Target, a phage gp6-like head-tail connector protein from Alphaproteobacteria: MALILETAAVVEPVTLNDVKNYLKIDHSFEDTLIASMITAARVQLETRLGRAFLRQLWSLYLDILPYDNIICLTVNPVISIEHVAEIDEVAVYQNVDVDDYVYDIKSDPAHLKIIRPLPKIYSEYSGLRVQFWAGYGPAASDVPAPIVQAILHLVAFWHENRGPIASGEIHQIPHVILDMIAPFKKIHI

Starting design, a 91-residue minibinder: SIAERYYEAFFEELGEAFDKHFDSKEQKDEFREMFEMFKQIYFGGDEDDEEALIALTALLASLQVQYGKLNEEINRILTRLIAEVNRELRR

Predicted starting complex, target first:
Amino acid sequence: MALILETAAVVEPVTLNDVKNYLKIDHSFEDTLIASMITAARVQLETRLGRAFLRQLWSLYLDILPYDNIICLTVNPVISIEHVAEIDEVAVYQNVDVDDYVYDIKSDPAHLKIIRPLPKIYSEYSGLRVQFWAGYGPAASDVPAPIVQAILHLVAFWHENRGPIASGEIHQIPHVILDMIAPFKKIHI
Amino acid sequence: SIAERYYEAFFEELGEAFDKHFDSKEQKDEFREMFEMFKQIYFGGDEDDEEALIALTALLASLQVQYGKLNEEINRILTRLIAEVNRELRR
Repeated sequence: MALILETAAVVEPVTLNDVKNYLKIDHSFEDTLIASMITAARVQLETRLGRAFLRQLWSLYLDILPYDNIICLTVNPVISIEHVAEIDEVAVYQNVDVDDYVYDIKSDPAHLKIIRPLPKIYSEYSGLRVQFWAGYGPAASDVPAPIVQAILHLVAFWHENRGPIASGEIHQIPHVILDMIAPFKKIHI
Repeated sequence: SIAERYYEAFFEELGEAFDKHFDSKEQKDEFREMFEMFKQIYFGGDEDDEEALIALTALLASLQVQYGKLNEEINRILTRLIAEVNRELRR
């Protein structure tokens, strides 16, 4: 099973100016570093939560189909299914007819079911691909406010703590940030 | 710790790649500053390898956004390293 980002979001949920205003920074020497911190904070929280914050295109590659033919989509919320494709005998992906699968993207996690028996797996690796759009929307304003605040606070935490730390003790993500994002964490068994 | 070994190995490999492909001292200094900051925050007496590996994935992704368009070899290295960390996270 492989998960590949095909099309990244075009903006960040938090801008450089948002961070600079929050930290009261009036110079530009650290602009590149702060921009890097914004991206790192977004990706860290996306990874922790199993979510896309802004609209992005993902491909999920499966080696084998589960017995019940149900595929859980691993980046949520899912906006739409772009396609389902099966690799053929000449190693070319062919779209599965839209009538041959059903899906529930209102659930979190979203899932998809193949409702026809697939006749043969022609590759032991990546025989099935599901390509889908995920995110809360294309604009920063579509991102839930607690997530935006968590990103802002995480960048601020890093910026304020990036100097030498006495005694070498490492502090984890502050609990206030974890509390902000807790409602967005989904538990999978 | 496993996470600490990943950070140190990746810092060394990326440092060599940055030295090879970028002339700007500013770009190389920014790369090192990000790595040192994450090491300070995520290492110490606590042994939460999952949090440190998630943070490493995020660090690599931010470097890819920042530097991946500037050099295709750097982008390929970062893509591979992100895949290695993701594989470790799934164990």

The binder lays its second and third helices against a largely helical face of the target. Helix 2 meets a hydrophobic patch formed by target Leu33, Met37 and Trp158, with Arg162 at its edge, while helix 3 follows the target helix from Ser36 to Arg48. None of these binders has been made or tested, and every structure and binding effect is a computed prediction.

Binder Phe43, in a loop, and Arg90, in helix 4, have no steady contact with the target. What is the net effect of F43K+R90S? A predicted gain in binding, so both substitutions are carried forward. Lys43 grazes target Gly168 and His171, Ser90 makes no lasting contact, and binder Tyr42 gains a hydrogen bond to target Trp158. That bond may help, but neither substitution can be credited alone.

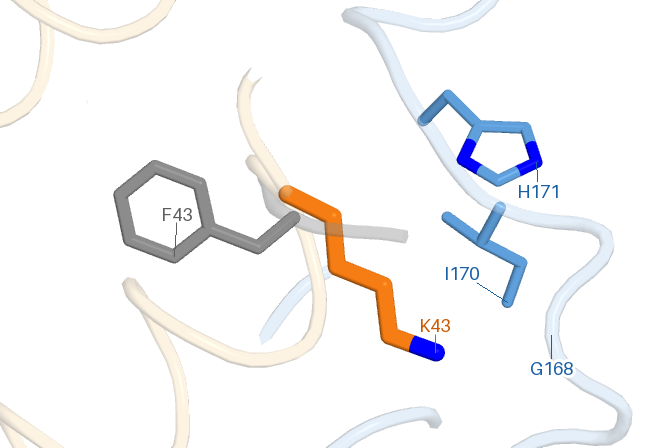
F43K near target Gly168, Ile170 and His171, with the old side chain gray, the new one orange and target residues blue. Dashes in these pictures mark polar contacts in a single prediction; only those that persist from model to model count as bonds in the text.

Binder Met37 rests on target Met37, Trp158 and Arg162, while the loop residue Asp48 has no steady partner. How would M37E+D48E change the interaction? It would weaken it greatly, by prediction, and the pair is dropped. No reliable binding mode emerges. Burying a carboxylate against hydrophobic side chains is the likely problem.

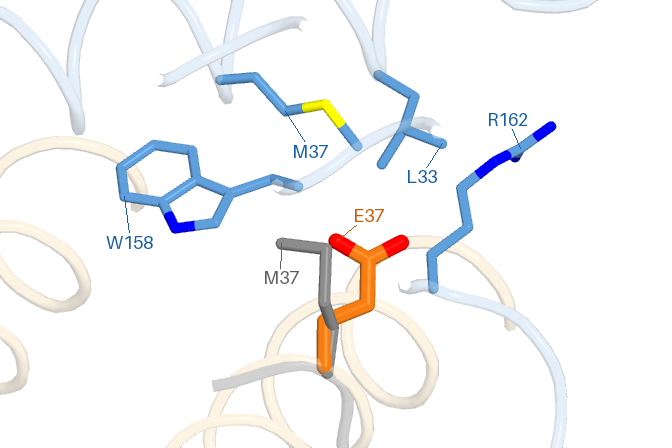
M37E overlaid on the earlier pose, with target Leu33, Met37, Trp158 and Arg162.

On helix 2, binder Glu30 touches target Thr32 and Leu33 and hydrogen-bonds to the latter's backbone, while Glu33 forms a salt bridge with target Arg162. Keep, cut or indifferent on E30M+E33K? Cut; predicted binding worsens sharply. The binder cannot be placed with confidence. Methionine probably forfeits the hydrogen bond, and lysine would bring a like charge to the arginine.

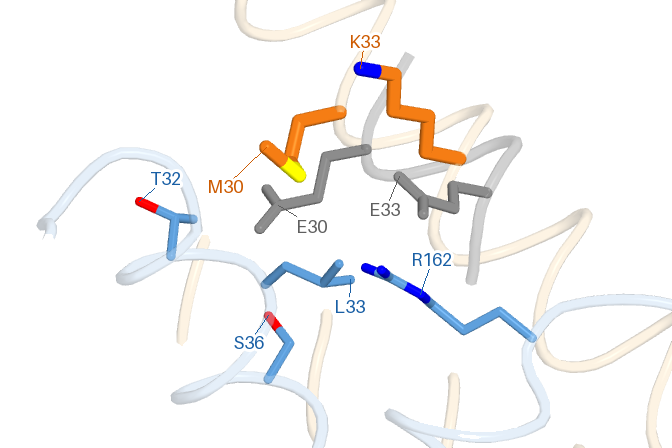
E30M+E33K beside target Thr32, Leu33, Ser36 and Arg162.

Further along, binder Met34 lies against target Leu33, Ser36 and Met37, and Phe38 against target Trp158. Could M34F+F38T weaken the interaction? Yes, a large loss is predicted, and the pair is discarded. The docking becomes uncertain. A rigid ring may fit poorly where methionine bends, and threonine is probably too short to cover the tryptophan.

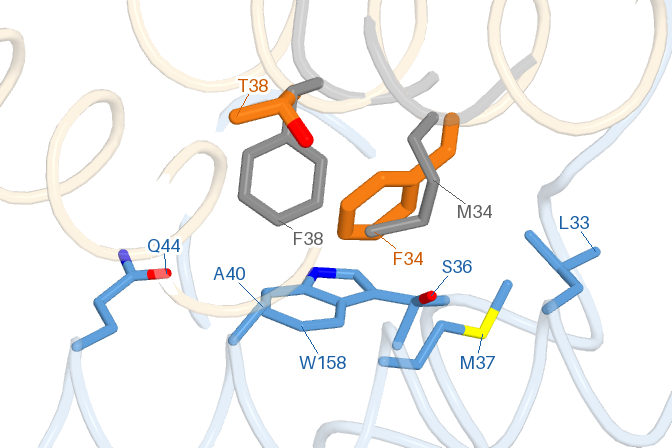
M34F+F38T with target Leu33, Ser36, Met37 and Trp158.

Binder Ala58, on helix 3, nestles among target Ala40, Val43 and Gln44, and binder Met37 covers the patch around target Trp158. What is the net effect of M37Y+A58V? A heavy loss in predicted binding, so neither stays. No dependable complex forms in the model. Both side chains are bulkier than those they replace, which suggests crowding at one or both sites.

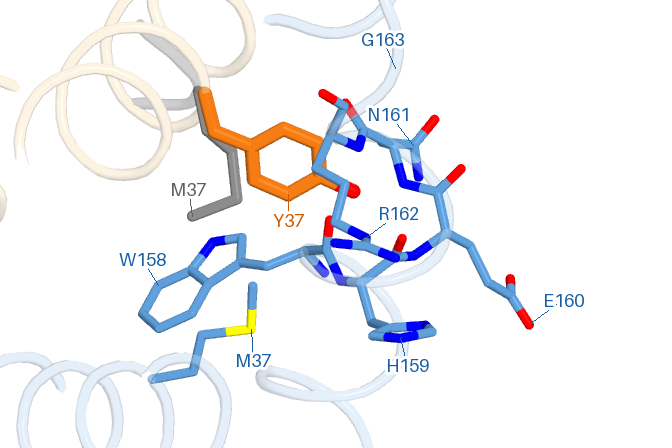
M37Y overlaid on the earlier pose, with target Met37, Trp158 and Arg162.

Binder Glu51, on helix 3, pairs with target Arg48 and touches Ile173, while binder Phe38 leans on target Trp158. How would F38H+E51R change the interaction? It is expected to weaken it severely and is rejected. The binder's position is unresolved. Arginine would repel the former salt-bridge partner, and histidine offers the tryptophan a smaller, more polar ring.

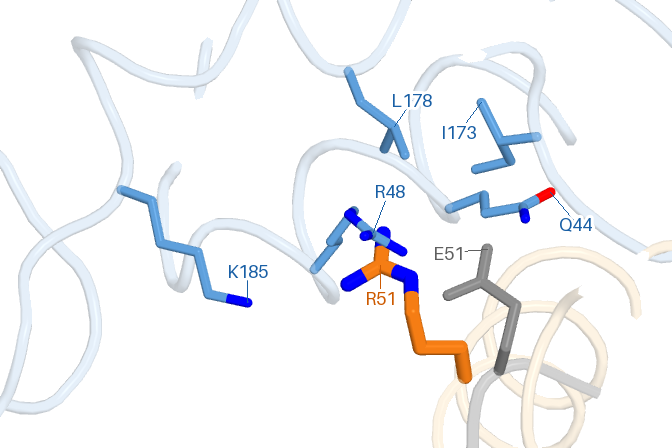
E51R overlaid on the earlier pose, with target Gln44, Arg48 and Ile173.

Also on helix 3, binder Ile54 contacts target Gln44 and Thr47, and Ser62 sits against target Thr39 and Ala40, hydrogen-bonding to the backbone of Ser36. What is the call on I54S+S62T? Cut; modelled binding is far worse. The binder adopts another pose, in which Ser54 has no steady partner and Thr62 touches target Thr39 and hydrogen-bonds to Arg42. Lost packing at 54 or an extra methyl in the tight space at 62 could be responsible.

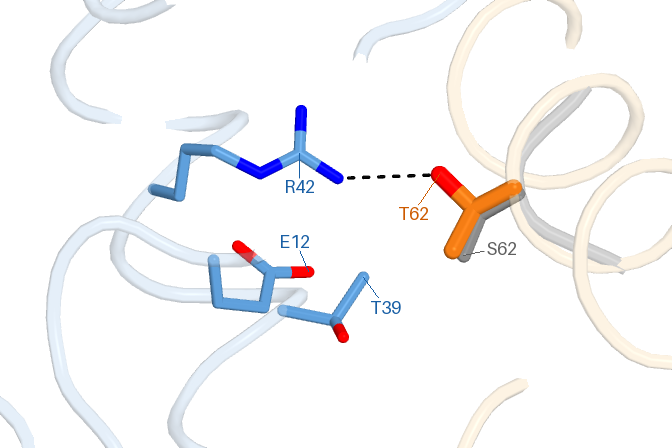
S62T with the old binder overlaid on the new pose, near target Glu12, Thr39 and Arg42.

Binder Glu30 meets target Thr32 and Leu33, and binder Ala58 fits against target Ala40, Val43 and Gln44. Could E30Y+A58I weaken the interaction? Yes, drastically in the prediction, so the pair is dropped. The binder docks differently, with Tyr30 on target Leu33, Met37 and Trp158, and Ile58 on target Trp58 and Val75. The original arrangement probably cannot accommodate one or both larger side chains.

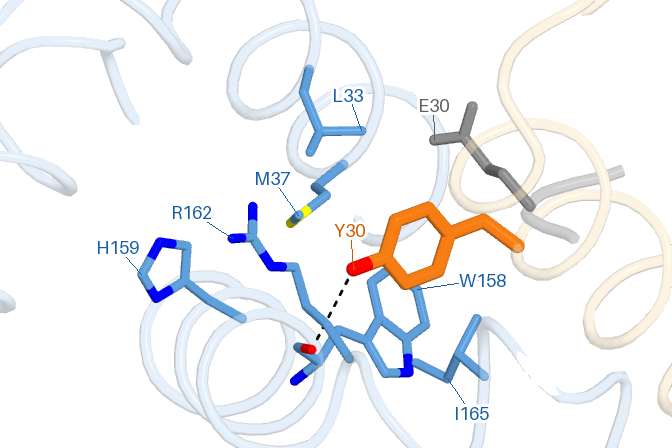
E30Y with the old binder overlaid on the new pose, near target Leu33, Met37 and Trp158.

Binder Asp48 sits in its loop without a lasting target contact. What is the net effect of D48E alone? Essentially none is predicted, and the best design so far keeps aspartate. Glutamate finds no partner either. This points to M37E as the damaging half of the earlier pair.

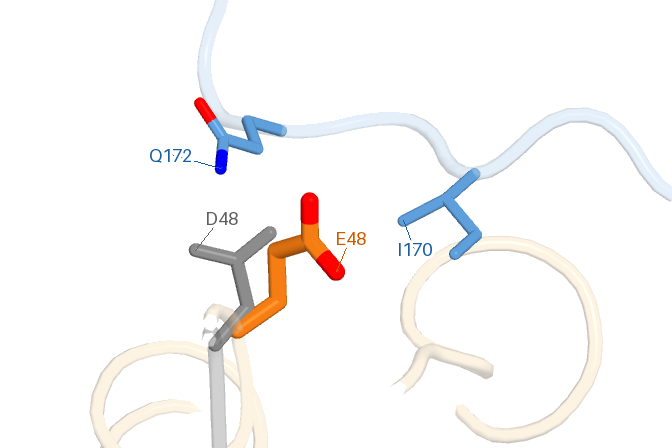
D48E with target Ile170 and Gln172.

Binder Met34 fills the space by target Leu33, Ser36 and Met37. How would M34N change the interaction? It would weaken it greatly in the model, so methionine stays. Asn34 hydrogen-bonds to target Ser36 but gives up the packing. Although a few contacts appear elsewhere, binder Glu33 loses target Arg162, binder Met37 loses target Trp158, and binder Ile41 loses target Phe157. Methionine's long, flexible, nonpolar chain seems to seat the whole helix.

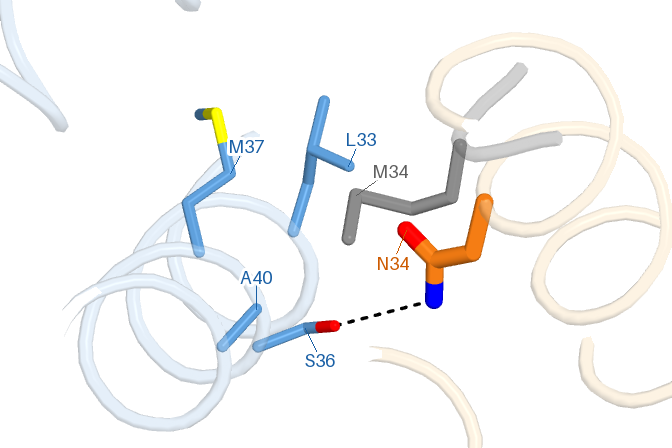
M34N with target Leu33, Ser36, Met37 and Ala40.

Binder Phe38 contacts target Trp158, while Lys43 only brushes target Gly168 and His171. Keep, cut or indifferent on F38D+K43R? Cut; predicted binding falls steeply. No convincing pose is found. A charge against the tryptophan is a likelier culprit than the conservative loop substitution, though this step does not separate them.

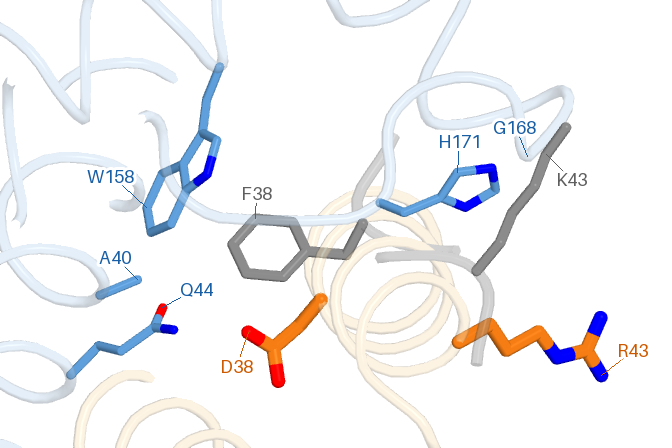
F38D+K43R with target Trp158, Gly168 and His171.

Together, binder Met34 and Met37 span target Leu33, Ser36, Met37, Trp158 and Arg162. Could M34V+M37I weaken the interaction? Yes, the expected loss is large, and both methionines stay. Val34 reaches only target Leu33, and Ile37 keeps target Met37 and Arg162 but misses Trp158. Binder Phe38 and Tyr42 also lose that tryptophan. Hydrophobicity alone appears insufficient, since these branched side chains lack methionine's reach and flexibility.

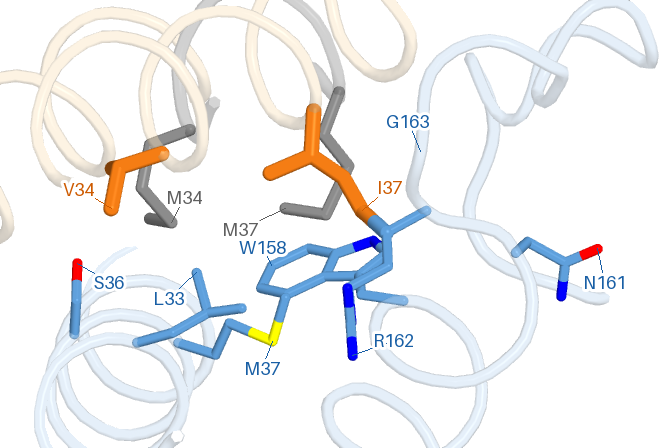
M34V+M37I with target Leu33, Ser36, Met37, Trp158 and Arg162.

Binder Ala58 and Ser62 lie close against the target helix from Ser36 to Gln44. What is the net effect of A58F+S62V? A major loss in computed binding, so the pair is rejected. The binder has no well-defined placement. Added bulk probably pushes the helices apart, and valine has no hydroxyl to bond to the target backbone.

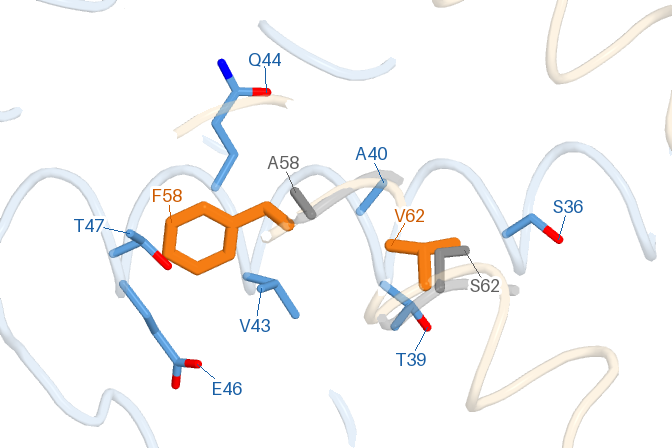
A58F+S62V overlaid on the earlier pose, with target Ser36, Thr39, Ala40, Val43 and Gln44.

Binder Phe38 presents its ring to target Trp158. How would F38M change the interaction? It is predicted to weaken it, though more mildly than the paired substitutions involving this position, and phenylalanine stays. Met38 still touches the tryptophan, so the contacts alone do not explain the loss. A broad, nonpolar ring may simply fit better.

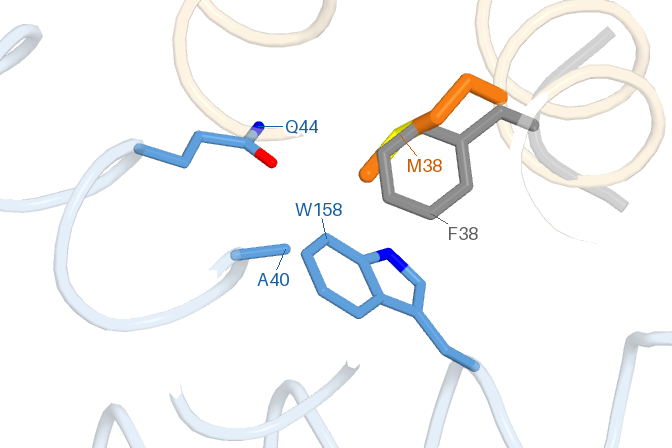
F38M with target Ala40, Gln44 and Trp158.

Binder Tyr42, on helix 2, hydrogen-bonds to target Gln44 and Trp158 and lies against Gln172, while binder Ala61, on helix 3, touches target Val43. What is the call on Y42N+A61P? Cut; binding is expected to be much worse. The modelled complex is unreliable. Asparagine probably cannot reach tyrosine's partners, and proline tends to break a helix.

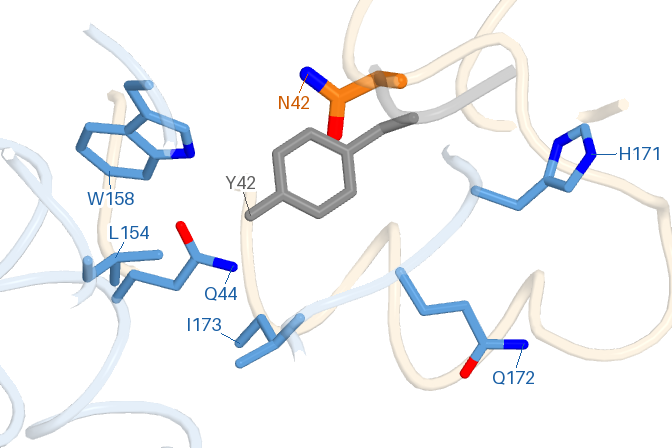
Y42N overlaid on the earlier pose, with target Gln44, Trp158 and Gln172.

Binder Glu51 forms a salt bridge with target Arg48 and rests on Ile173. Could E51D weaken the interaction? Unlikely; predicted binding stays similar, and glutamate is retained. Asp51 preserves the salt bridge, although binder Ile41 loses target Phe157 and binder Tyr42 loses its bond to target Trp158. Charge seems to matter more than length here.

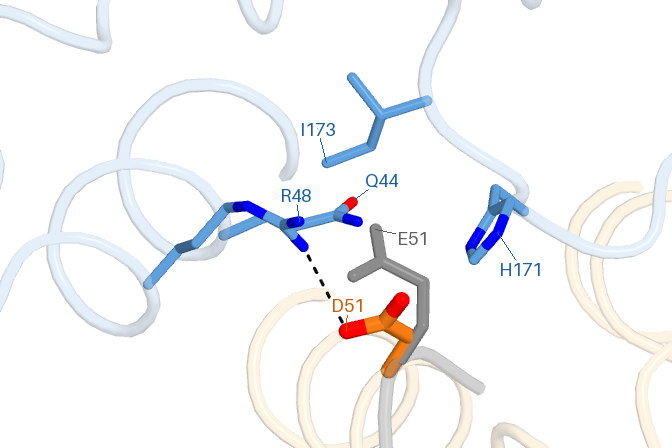
E51D with target Gln44, Arg48, His171 and Ile173.

Binder Gln40, on helix 2, just skims target Ile170. What is the net effect of Q40R? A large predicted gain, and it joins the best design so far. Arg40 hydrogen-bonds to the backbone of target Asn161, Arg162 and Gly163 and lies against Ala166. Binder Tyr42 gains a bond to the backbone of target Gln172 and binder Glu51 one to target Gln44, while binder Ile41 leaves target Trp158. Arginine probably caps the end of the target helix, where exposed carbonyls suit a long, positively charged hydrogen-bond donor.

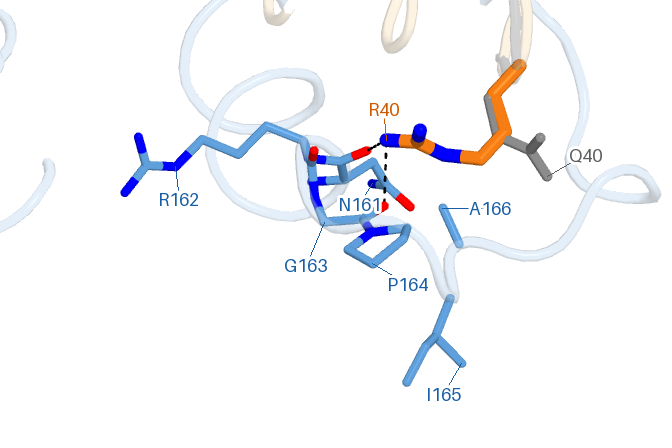
Q40R with target Asn161, Arg162, Gly163 and Ala166.

Binder Asn86, on helix 4, has no steady contact with the target. How would N86Q change the interaction? It likely would not, according to the prediction, and asparagine stays. Gln86 merely grazes target Leu3, away from the main interface.

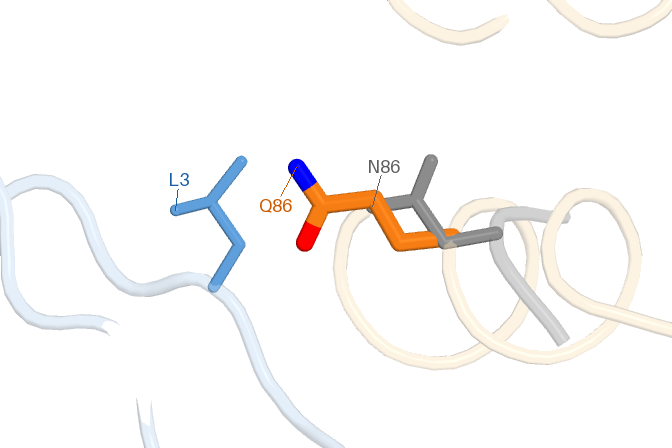
N86Q near target Leu3.

The best design overall carries Q40R+F43K+R90S and is predicted to bind far better than the start, in a confidently modelled complex: SIAERYYEAFFEELGEAFDKHFDSKEQKDEFREMFEMFKRIYKGGDEDDEEALIALTALLASLQVQYGKLNEEINRILTRLIAEVNRELSR

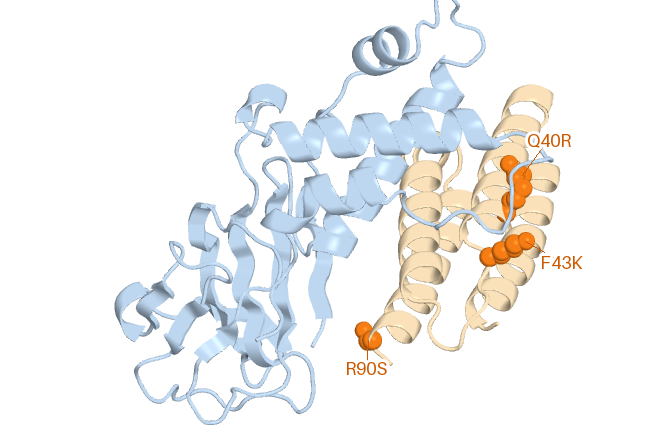
The final complex, with the target pale blue, the binder pale orange and side chains that differ from the start as orange spheres.

Against this target, the predictions favor flexible methionines at binder positions 34 and 37 and phenylalanine at 38 to cover target Leu33, Met37 and Trp158. They favor arginine at 40 to bond with the backbone of target Asn161 through Gly163. Evidence from paired substitutions, which is less certain, supports keeping Glu30, Tyr42 and Ile54, small residues at 58, 61 and 62, and acids at 33 and 51 opposite target Arg162 and Arg48. Either acid serves at 51, and positions 48 and 86 tolerate conservative swaps. The predictions argue against polar, charged or branched replacements over the hydrophobic patch, positive charges facing the target's arginines, and bulk or proline where helix 3 lies close to the target.